# Antibody Design Against an XRE Family Transcriptional Regulator

The target is an XRE family transcriptional regulator from Adonisia turfae CCMR0082, possibly a single domain of it: MIIFRIAEIMTRYKVTVADLANELEIQPNTVSQWRVGKSKPSIDKLNRIMNAIEDIGDSQQLELFPLNINDILSWKTEKQQKAS

The starting antibody Fv, numbered sequentially along each chain: VH: EVQLQESGAELVRPGTSVKMSCKAAGYDFTKYDYGWVKQRPGHGLEWIGDIAPDFDDINYNEKFKGKATLTADTSSSTAYMQLSSLTSEDSALYYCARYRYPGNQLDAYWGQGTLVTVSA VL: DIVMTQSPASLSASVGETVTITCRASENVEEFLTWYQQKQGKSPQLLVYNGDSLAEGVPSRFSGSGSGTQFSLKINSLQPEDFGSYYCQHYFIAPLTFGTGTKLEIK

Computed backbone of the complex, before any changes:
Amino acid sequence: MIIFRIAEIMTRYKVTVADLANELEIQPNTVSQWRVGKSKPSIDKLNRIMNAIEDIGDSQQLELFPLNINDILSWKTEKQQKAS
Amino acid sequence: EVQLQESGAELVRPGTSVKMSCKAAGYDFTKYDYGWVKQRPGHGLEWIGDIAPDFDDINYNEKFKGKATLTADTSSSTAYMQLSSLTSEDSALYYCARYRYPGNQLDAYWGQGTLVTVSA
Amino acid sequence: DIVMTQSPASLSASVGETVTITCRASENVEEFLTWYQQKQGKSPQLLVYNGDSLAEGVPSRFSGSGSGTQFSLKINSLQPEDFGSYYCQHYFIAPLTFGTGTKLEIK
Repeated sequence: MIIFRIAEIMTRYKVTVADLANELEIQPNTVSQWRVGKSKPSIDKLNRIMNAIEDIGDSQQLELFPLNINDILSWKTEKQQKAS
Repeated sequence: EVQLQESGAELVRPGTSVKMSCKAAGYDFTKYDYGWVKQRPGHGLEWIGDIAPDFDDINYNEKFKGKATLTADTSSSTAYMQLSSLTSEDSALYYCARYRYPGNQLDAYWGQGTLVTVSA
Repeated sequence: DIVMTQSPASLSASVGETVTITCRASENVEEFLTWYQQKQGKSPQLLVYNGDSLAEGVPSRFSGSGSGTQFSLKINSLQPEDFGSYYCQHYFIAPLTFGTGTKLEIK
């Protein structure tokens, strides 16, 4: 299963729903639904999302923890899911 | 120019389906999201769901899943809602509305409403 | 689902009075709240978005305030055209629920 970890990324870089929705020019409820795991963006939107976070995220946090695709997506196998 | 035109009133029997339309004019249909709202006397306004043609995204109020089906046809600049398995509880005025969120603002406009009457 | 509760349900006031309508959300909706006015037989019209921002063309006697779970719509110096129904709606997360409504009548 592929997990979209936007909630953790937004927290780390101090990006609110309002900040991200405004930067992407999308509905706030769309970002909220990503954050709580009700929906996921299409793969071709990930580049826009990562660029948005890099542009508007907390500069100190971005310097300490450079944004990486491995931070936003994780893969859990069926074996890992059953054990947790 | 009418920016958002809803289809005309419907008188229908219980157990049937009805499909209503919401046609955009004078702007790019694909730049907006289209929402549907139910209004009955004494029941206020109920959000049914919305469809975003540009993102192929559809969101339903769980209360209306299985009752309402939202679609959009970009070639005709028209959003549709179908209501299935009609009962007297479905008799209402149904609005479509268009929304756009440019730069932390809200651009919203509502159609005139489609009256649906379910009668035996 | 986030429940939106408006108070009062109905209100009588005279032209020239100032009234305040409140909207309470059962969960934090941040600033993502609209106010709509609906006159009898007409479609809802946007008054306020983001809790406190006036929509284009809305008279300055309308003002919105609040965030999170508590919101207010204030109408200063009521005019005859201000009587009708008022609804809040959040747009933070689906379902995008409306408030219970407030009917503003002439005294």

All structures and effects on binding described here are computed by a model, not measured.

## Trial 1

Three light-chain edits are made together: Phe32 to Tyr, Phe92 to Leu and Leu96 to Arg. Phe32 rests against the target's Val17, Ala18 and Pro28, the backbone of Phe92 hydrogen-bonds to target Ser32, and Leu96 lies against target Asn29.

The combination is predicted to weaken binding greatly, and the starting design remains the baseline. The model cannot place the variant reliably, so there are no new contacts to read. Adding a hydroxyl and a charge at nonpolar contacts may be costly, but this trial cannot separate the edits.

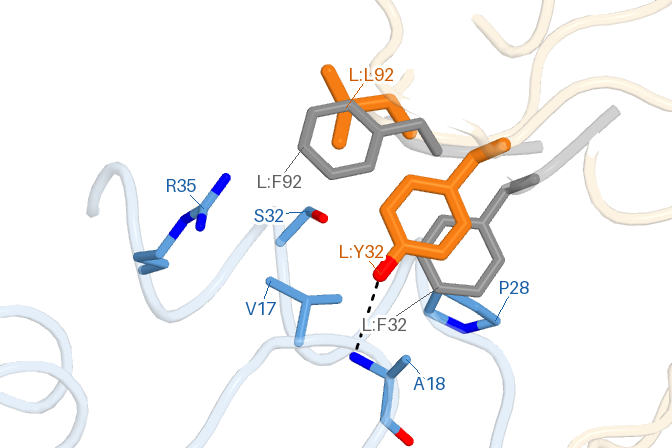
Light-chain Phe32 to Tyr and Phe92 to Leu near target Val17, Ala18, Pro28 and Ser32, with old side chains gray, new ones orange and target residues blue. Each close-up shows one of several predicted models, with close polar atoms joined by dashes; the discussion ignores those that don't recur across predictions.

## Trial 2

Heavy-chain Asn59 goes to Arg, heavy-chain Tyr101 to Trp and light-chain Leu96 to Asp. Asn59 hydrogen-bonds to target Gln33, Tyr101 sits against target Gln27 and Pro28, and Leu96 touches target Asn29.

This variant comes out behind in the prediction and is dropped. Arg59 hydrogen-bonds to target Gln27 and Asn29, Trp101 extends its contact to target Ile26, and Asp96 hydrogen-bonds to Asn29. Meanwhile, the backbone of light-chain Ala94 loses its bond to target Gln33. The new bonds may not repay the cost of shielding charged groups from water, though no single edit can be blamed.

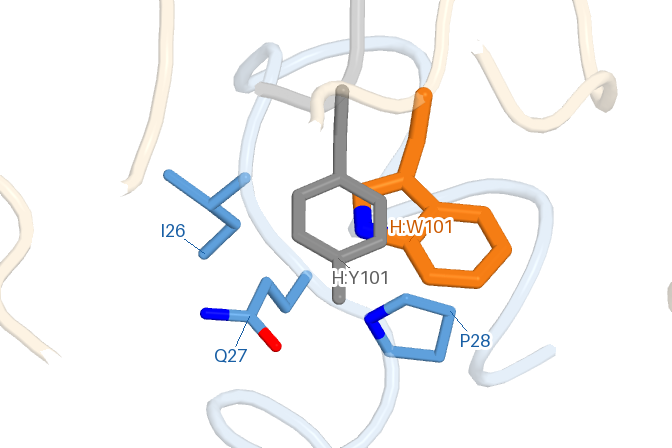
Heavy-chain Tyr101 to Trp, with target Ile26, Gln27 and Pro28.

## Trial 3

A single edit takes light-chain Leu96, which lies against target Asn29, to Met.

Predicted affinity is essentially unchanged, and the baseline keeps Leu. Met makes the same contact with Asn29. It is nonpolar, flexible and close to Leu in volume, so it probably fills the same space.

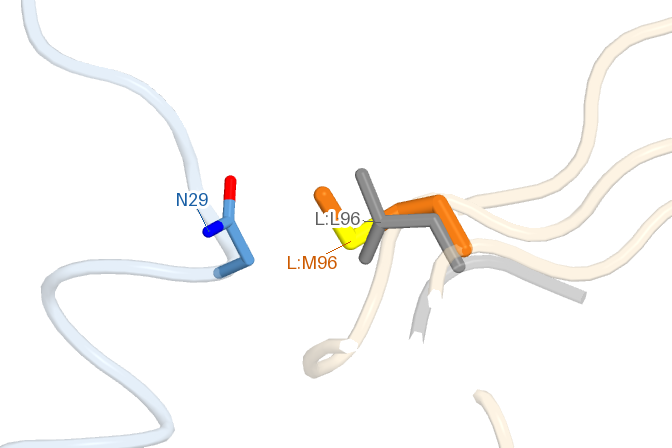
Light-chain Leu96 to Met beside target Asn29.

## Trial 4

The edit is light-chain Ile93 to His. In CDR-L3, Ile93 nestles against Ser32, Gln33 and Val36 on a target helix.

By the model, the variant is far less likely to bind, so Ile stays. No dependable complex emerges. A flat, polar imidazole is plausibly a poor substitute for a branched hydrocarbon next to Val36.

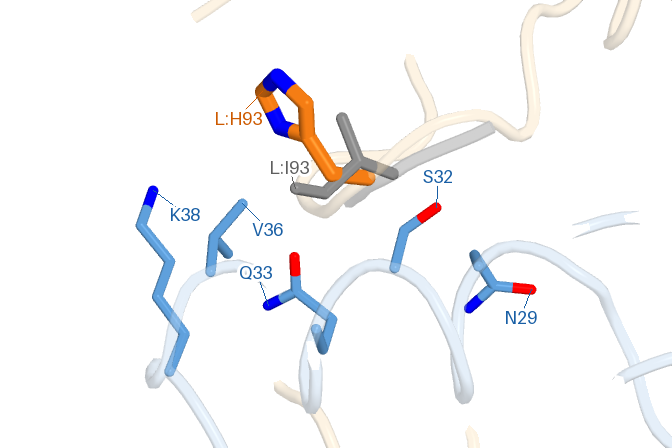
Light-chain Ile93 to His, with target residues including Ser32, Gln33 and Val36.

## Trial 5

Light-chain Leu96 goes to Ala, shortening the side chain that meets target Asn29.

Predicted affinity falls sharply, and the edit is discarded. The model finds no convincing arrangement of the complex. Since Met is tolerated here, a reasonable inference is that the position needs nonpolar bulk, either to reach Asn29 or to support the surrounding loops.

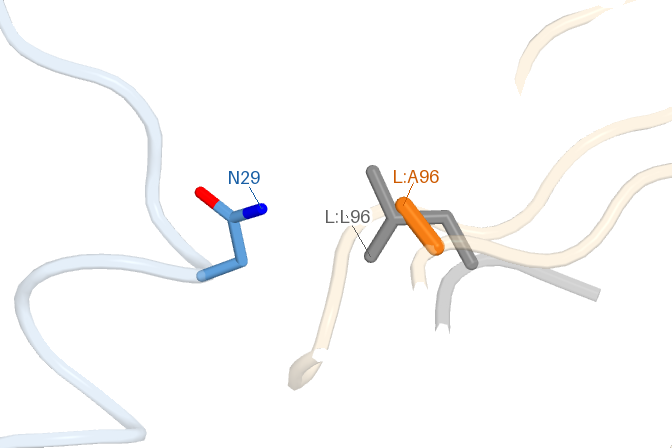
Light-chain Leu96 to Ala beside target Asn29.

## Trial 6

Light-chain Phe32 to Tyr is now made alone. The Phe ring, in CDR-L1, covers target Val17, Ala18 and Pro28.

The variant underperforms badly in silico, leaving the baseline as it is. Its position on the target is too uncertain to interpret. The only addition is a hydroxyl, which may lack room or a hydrogen-bond partner on this hydrophobic patch. This edit alone could account for the result of trial 1, although its companions there may also have hurt.

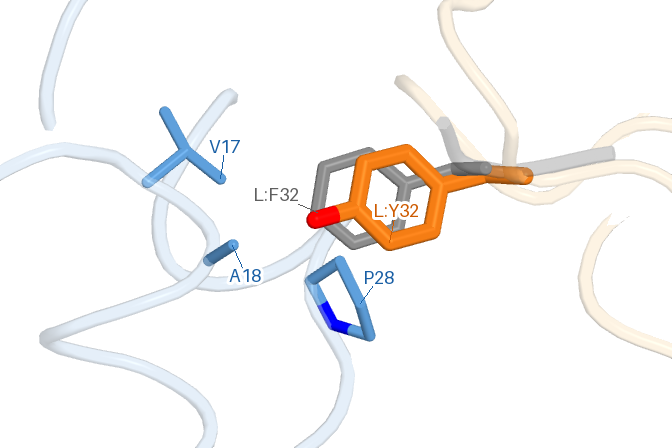
Light-chain Phe32 to Tyr, with target Val17, Ala18 and Pro28.

## Trial 7

Heavy-chain Asp57, in CDR-H2, goes to Gln. The Asp only grazes target Thr30.

The edit is predicted to strengthen binding and enters the baseline. Gln57 lies against target Thr30 and Trp34 and hydrogen-bonds to Trp34. Heavy-chain Asn59 switches its hydrogen bond from target Gln33 to Thr30, and light-chain Ile93 loses contact with Gln33. The longer, neutral side chain probably helps by bringing an amide to a polar partner that Asp does not reach.

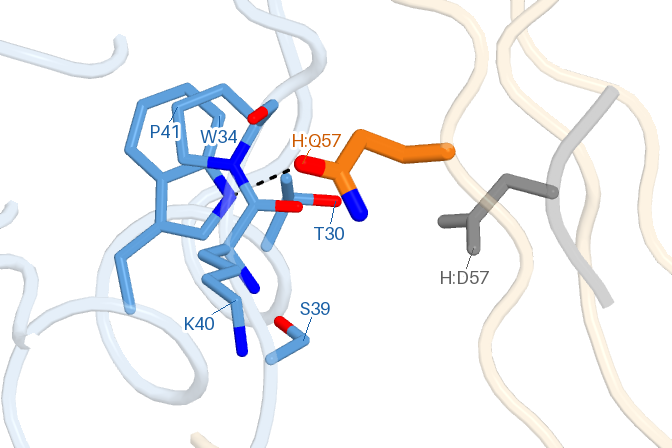
Heavy-chain Asp57 to Gln, with target residues including Thr30, Trp34 and Lys40.

## Trial 8

Heavy-chain Tyr99 goes to Leu, heavy-chain Gly103 to Asn and light-chain Glu30 to Tyr. Tyr99 touches target Gln27, and the backbone of Gly103 hydrogen-bonds to target Asn22. Glu30, which pairs with target Arg35 in the starting design, has no lasting contact in the current baseline.

The trio comes out ahead in the prediction, and all three edits are carried forward. Leu99 still touches Gln27, Asn103 keeps the backbone bond, and Tyr30 finds no regular partner. These contacts do not explain the gain, and no one edit can be credited.

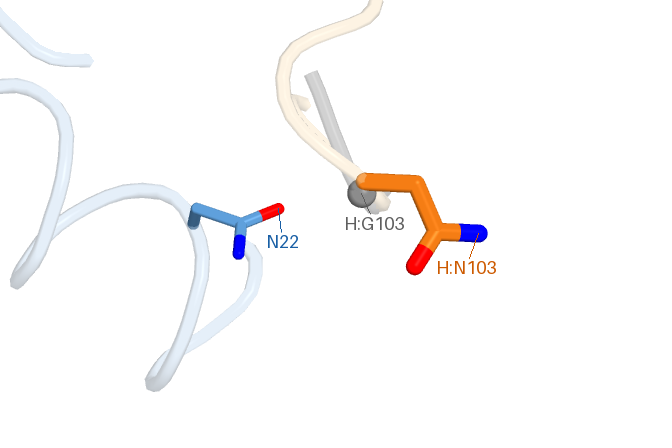
Heavy-chain Gly103 to Asn beside target Asn22.

## Trial 9

Light-chain Leu96, still in contact with target Asn29, goes to His.

Predicted affinity drops steeply, so Leu is retained. The model settles on no trustworthy binding mode. Together with Met and Ala, this suggests that bulk is not enough: the site seems to prefer a flexible, nonpolar chain to a rigid, polar ring.

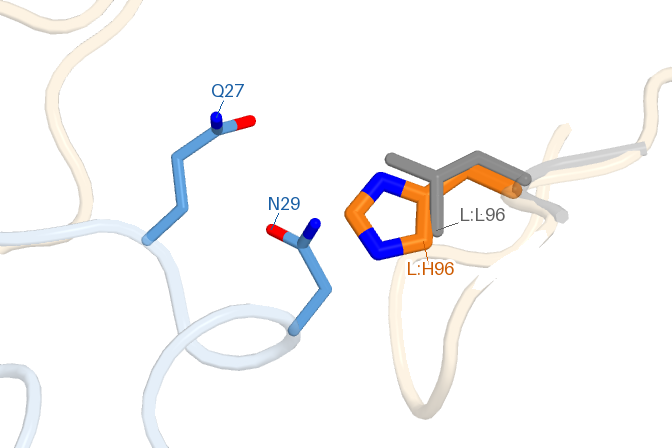
Light-chain Leu96 to His, overlaid on the earlier design's pose, with target Gln27 and Asn29.

## Trial 10

The edit is heavy-chain Asp28 to Thr, at a CDR-H1 position with no consistent target contact.

The variant is about level with the baseline in silico and is not adopted. Thr28 does not engage the target either, which probably explains why removing the charge matters so little.

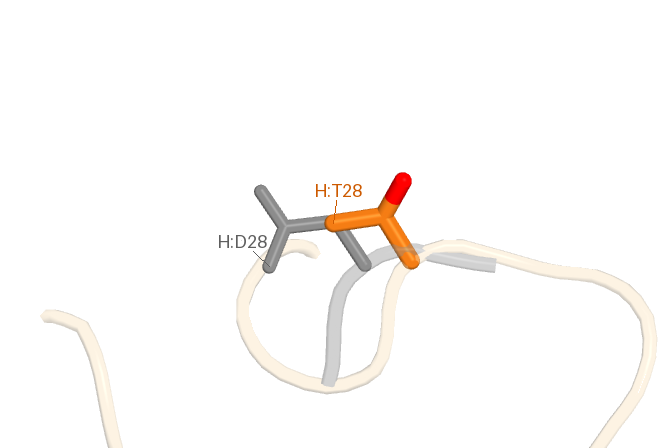
Heavy-chain Asp28 to Thr, with no target residue near enough to draw.

## Trial 11

Light-chain Phe92 goes to Ile. This residue hydrogen-bonds to target Ser32 through its backbone.

The change is predicted to weaken binding, and Phe stays. Ile92 preserves the backbone bond, and heavy-chain Asp33 even gains a hydrogen bond to target Gln27, so the contacts leave the loss unexplained. One possibility is that a beta-branched side chain suits the shape of CDR-L3 less well.

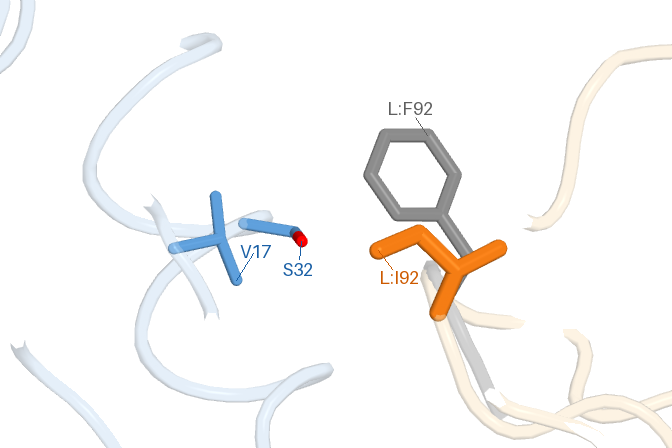
Light-chain Phe92 to Ile, with target Val17 and Ser32.

## Trial 12

Heavy-chain Lys31 goes to Asn, heavy-chain Leu99 to Pro and light-chain Phe32 to Val. Lys31 has no stable contact, Leu99 meets target Gln27, and Phe32 spans target Val17, Ala18 and Pro28.

This set falls far behind in the prediction and is rejected. Asn31 brushes target Glu25 and Pro99 still meets Gln27, while Val32 reaches only Pro28. Heavy-chain Arg100 loses its salt bridge to Glu25, and heavy-chain Tyr101 shifts from target Ala21 and Pro28 toward Glu25. Light-chain Phe92 picks up Val17, and heavy-chain Asn103 gains a bond to the target's Asn22 backbone. Thinner cover of the hydrophobic patch and a proline-distorted CDR-H3 are both plausible causes, but neither is isolated.

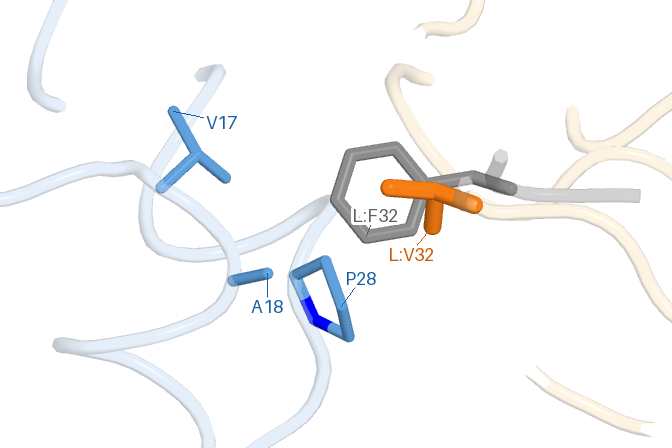
Light-chain Phe32 to Val, with target Val17, Ala18 and Pro28.

## Trial 13

Heavy-chain Asp33 goes to Asn. The Asp lies against target Gln27, in a loop, and hydrogen-bonds to its backbone.

The model rates this variant much less likely to bind, and the baseline keeps Asp. Asn33 still touches Gln27, but the hydrogen bond is gone. The two side chains are nearly the same size, so the likely difference is that a carboxylate accepts a bond from a backbone NH more strongly than an amide does.

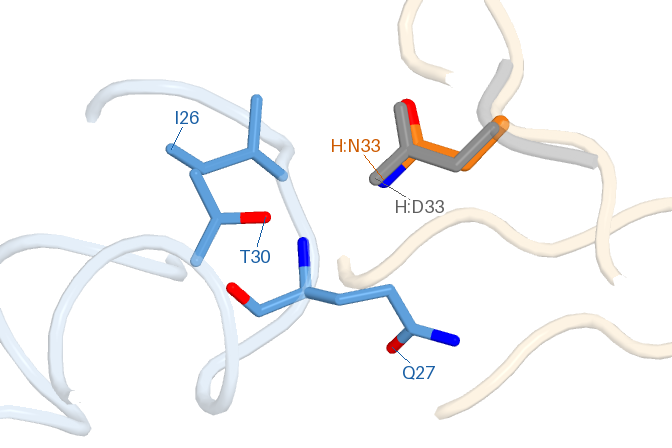
Heavy-chain Asp33 to Asn, with target Ile26, Gln27 and Thr30.

## Trial 14

Heavy-chain Gln57 goes to Leu. In the current baseline, Gln57 contacts target Thr30 and Trp34 and hydrogen-bonds to Trp34 and the backbone of target Lys40.

The variant underperforms in silico, so Gln remains. Leu57 only skims those residues and cannot form side-chain hydrogen bonds. Heavy-chain Asp50 also loses its bond to target Asn29. Heavy-chain Tyr101 trades target Ala21 for Ile26, and heavy-chain Asp33 gains a bond to target Gln27. Taken with the earlier Asp, this suggests that position 57 needs both reach and a polar tip.

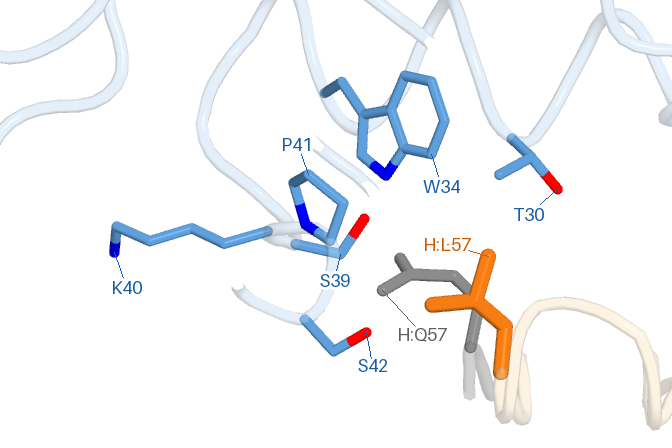
Heavy-chain Gln57 to Leu, with target residues including Thr30, Trp34 and Lys40.

## Trial 15

Heavy-chain Gln57 to Leu is combined with heavy-chain Tyr101 to Phe and light-chain Ile93 to Leu. Gln57 bonds to target Trp34 and Lys40, Tyr101 lies over target Ala21, Asn22 and Pro28, and Ile93 touches target Ser32 and Val36.

Predicted affinity falls a long way, and none of the edits is kept. Leu57 touches Trp34 without bonding, Phe101 moves toward target Ile26 and Gln27 while retaining Pro28, and Leu93 exchanges Val36 for target Gln33. As in trial 14, heavy-chain Asp50 loses its bond to target Asn29. The drop exceeds that for Leu57 alone, so one or both of the other edits probably add to it.

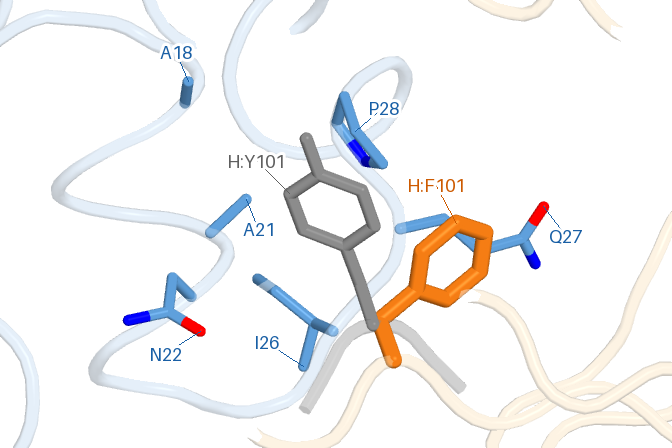
Heavy-chain Tyr101 to Phe, with target residues including Ala21, Asn22, Ile26, Gln27 and Pro28.

## Trial 16

Heavy-chain Pro102, in CDR-H3, goes to Lys. The Pro makes only glancing contact with target Asn22 and Glu25.

This variant outperforms the baseline in silico and replaces it. Lys102 lies along Glu25 and forms a salt bridge with it, joining heavy-chain Arg100. A long, positively charged side chain probably suits this acidic spot on the target loop, and removing the proline may also let CDR-H3 adjust.

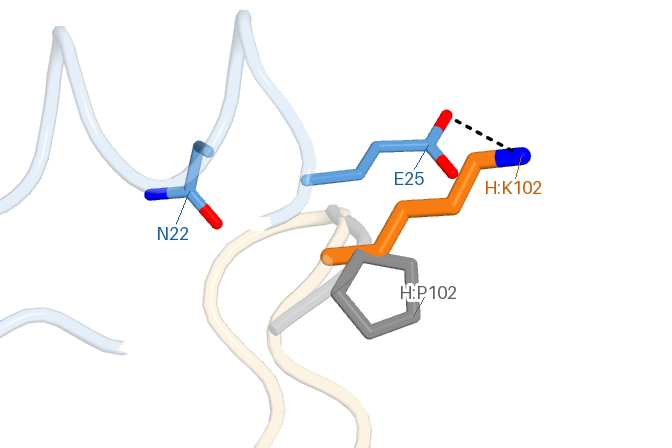
Heavy-chain Pro102 to Lys, with target Asn22 and Glu25.

## The final design

The best design overall comes from trial 16: VH: EVQLQESGAELVRPGTSVKMSCKAAGYDFTKYDYGWVKQRPGHGLEWIGDIAPDFDQINYNEKFKGKATLTADTSSSTAYMQLSSLTSEDSALYYCARLRYKNNQLDAYWGQGTLVTVSA VL: DIVMTQSPASLSASVGETVTITCRASENVYEFLTWYQQKQGKSPQLLVYNGDSLAEGVPSRFSGSGSGTQFSLKINSLQPEDFGSYYCQHYFIAPLTFGTGTKLEIK

It carries heavy-chain Asp57 to Gln, Tyr99 to Leu, Pro102 to Lys and Gly103 to Asn, plus light-chain Glu30 to Tyr. It comes out far ahead of the starting design in the prediction, and the model is confident in its interface.

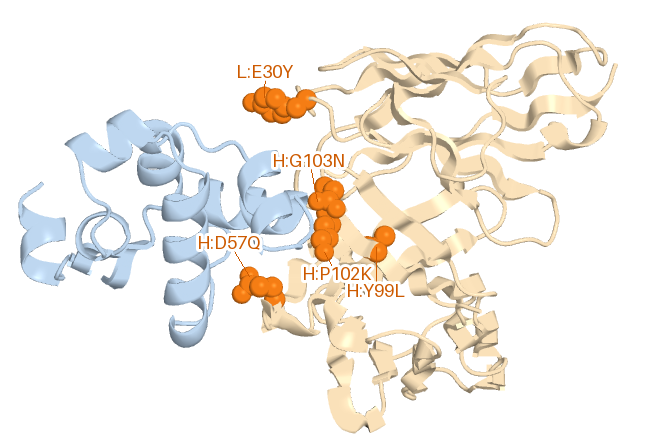
The final complex, with the target pale blue, the binder pale orange and side chains that differ from the start as orange spheres.

## What this target wants

On the heavy chain, the predictions favor Asp33 for the backbone of target Gln27, a long, neutral, polar Gln57 for target Trp34 and Lys40, and a positively charged Lys102 beside Arg100 for target Glu25. Heavy-chain Phe55 sits among target Leu24, Ile26, Trp34 and Ile49, while Asp54 and Asp56 pair with target Arg48 and Lys45, although these three binder positions are untested. Heavy-chain Tyr101 covers target Ala21 and Pro28 and is varied only alongside other edits.

On the light chain, the predictions favor nonpolar side chains of the right shape: Phe32 over target Val17, Ala18 and Pro28, Ile93 against target Ser32 and Val36, and Leu or Met at 96 against target Asn29. Phe is also preferred to Ile at 92.

The edits to avoid, by the model, are those that put a hydroxyl on light-chain 32, His at light-chain 93 or 96, or Ala at 96, and those that remove the carboxylate of heavy-chain 33 or the amide of heavy-chain 57. The predicted gains that trace to single edits come from positions that only graze the target, given longer side chains matched to a nearby polar or charged partner.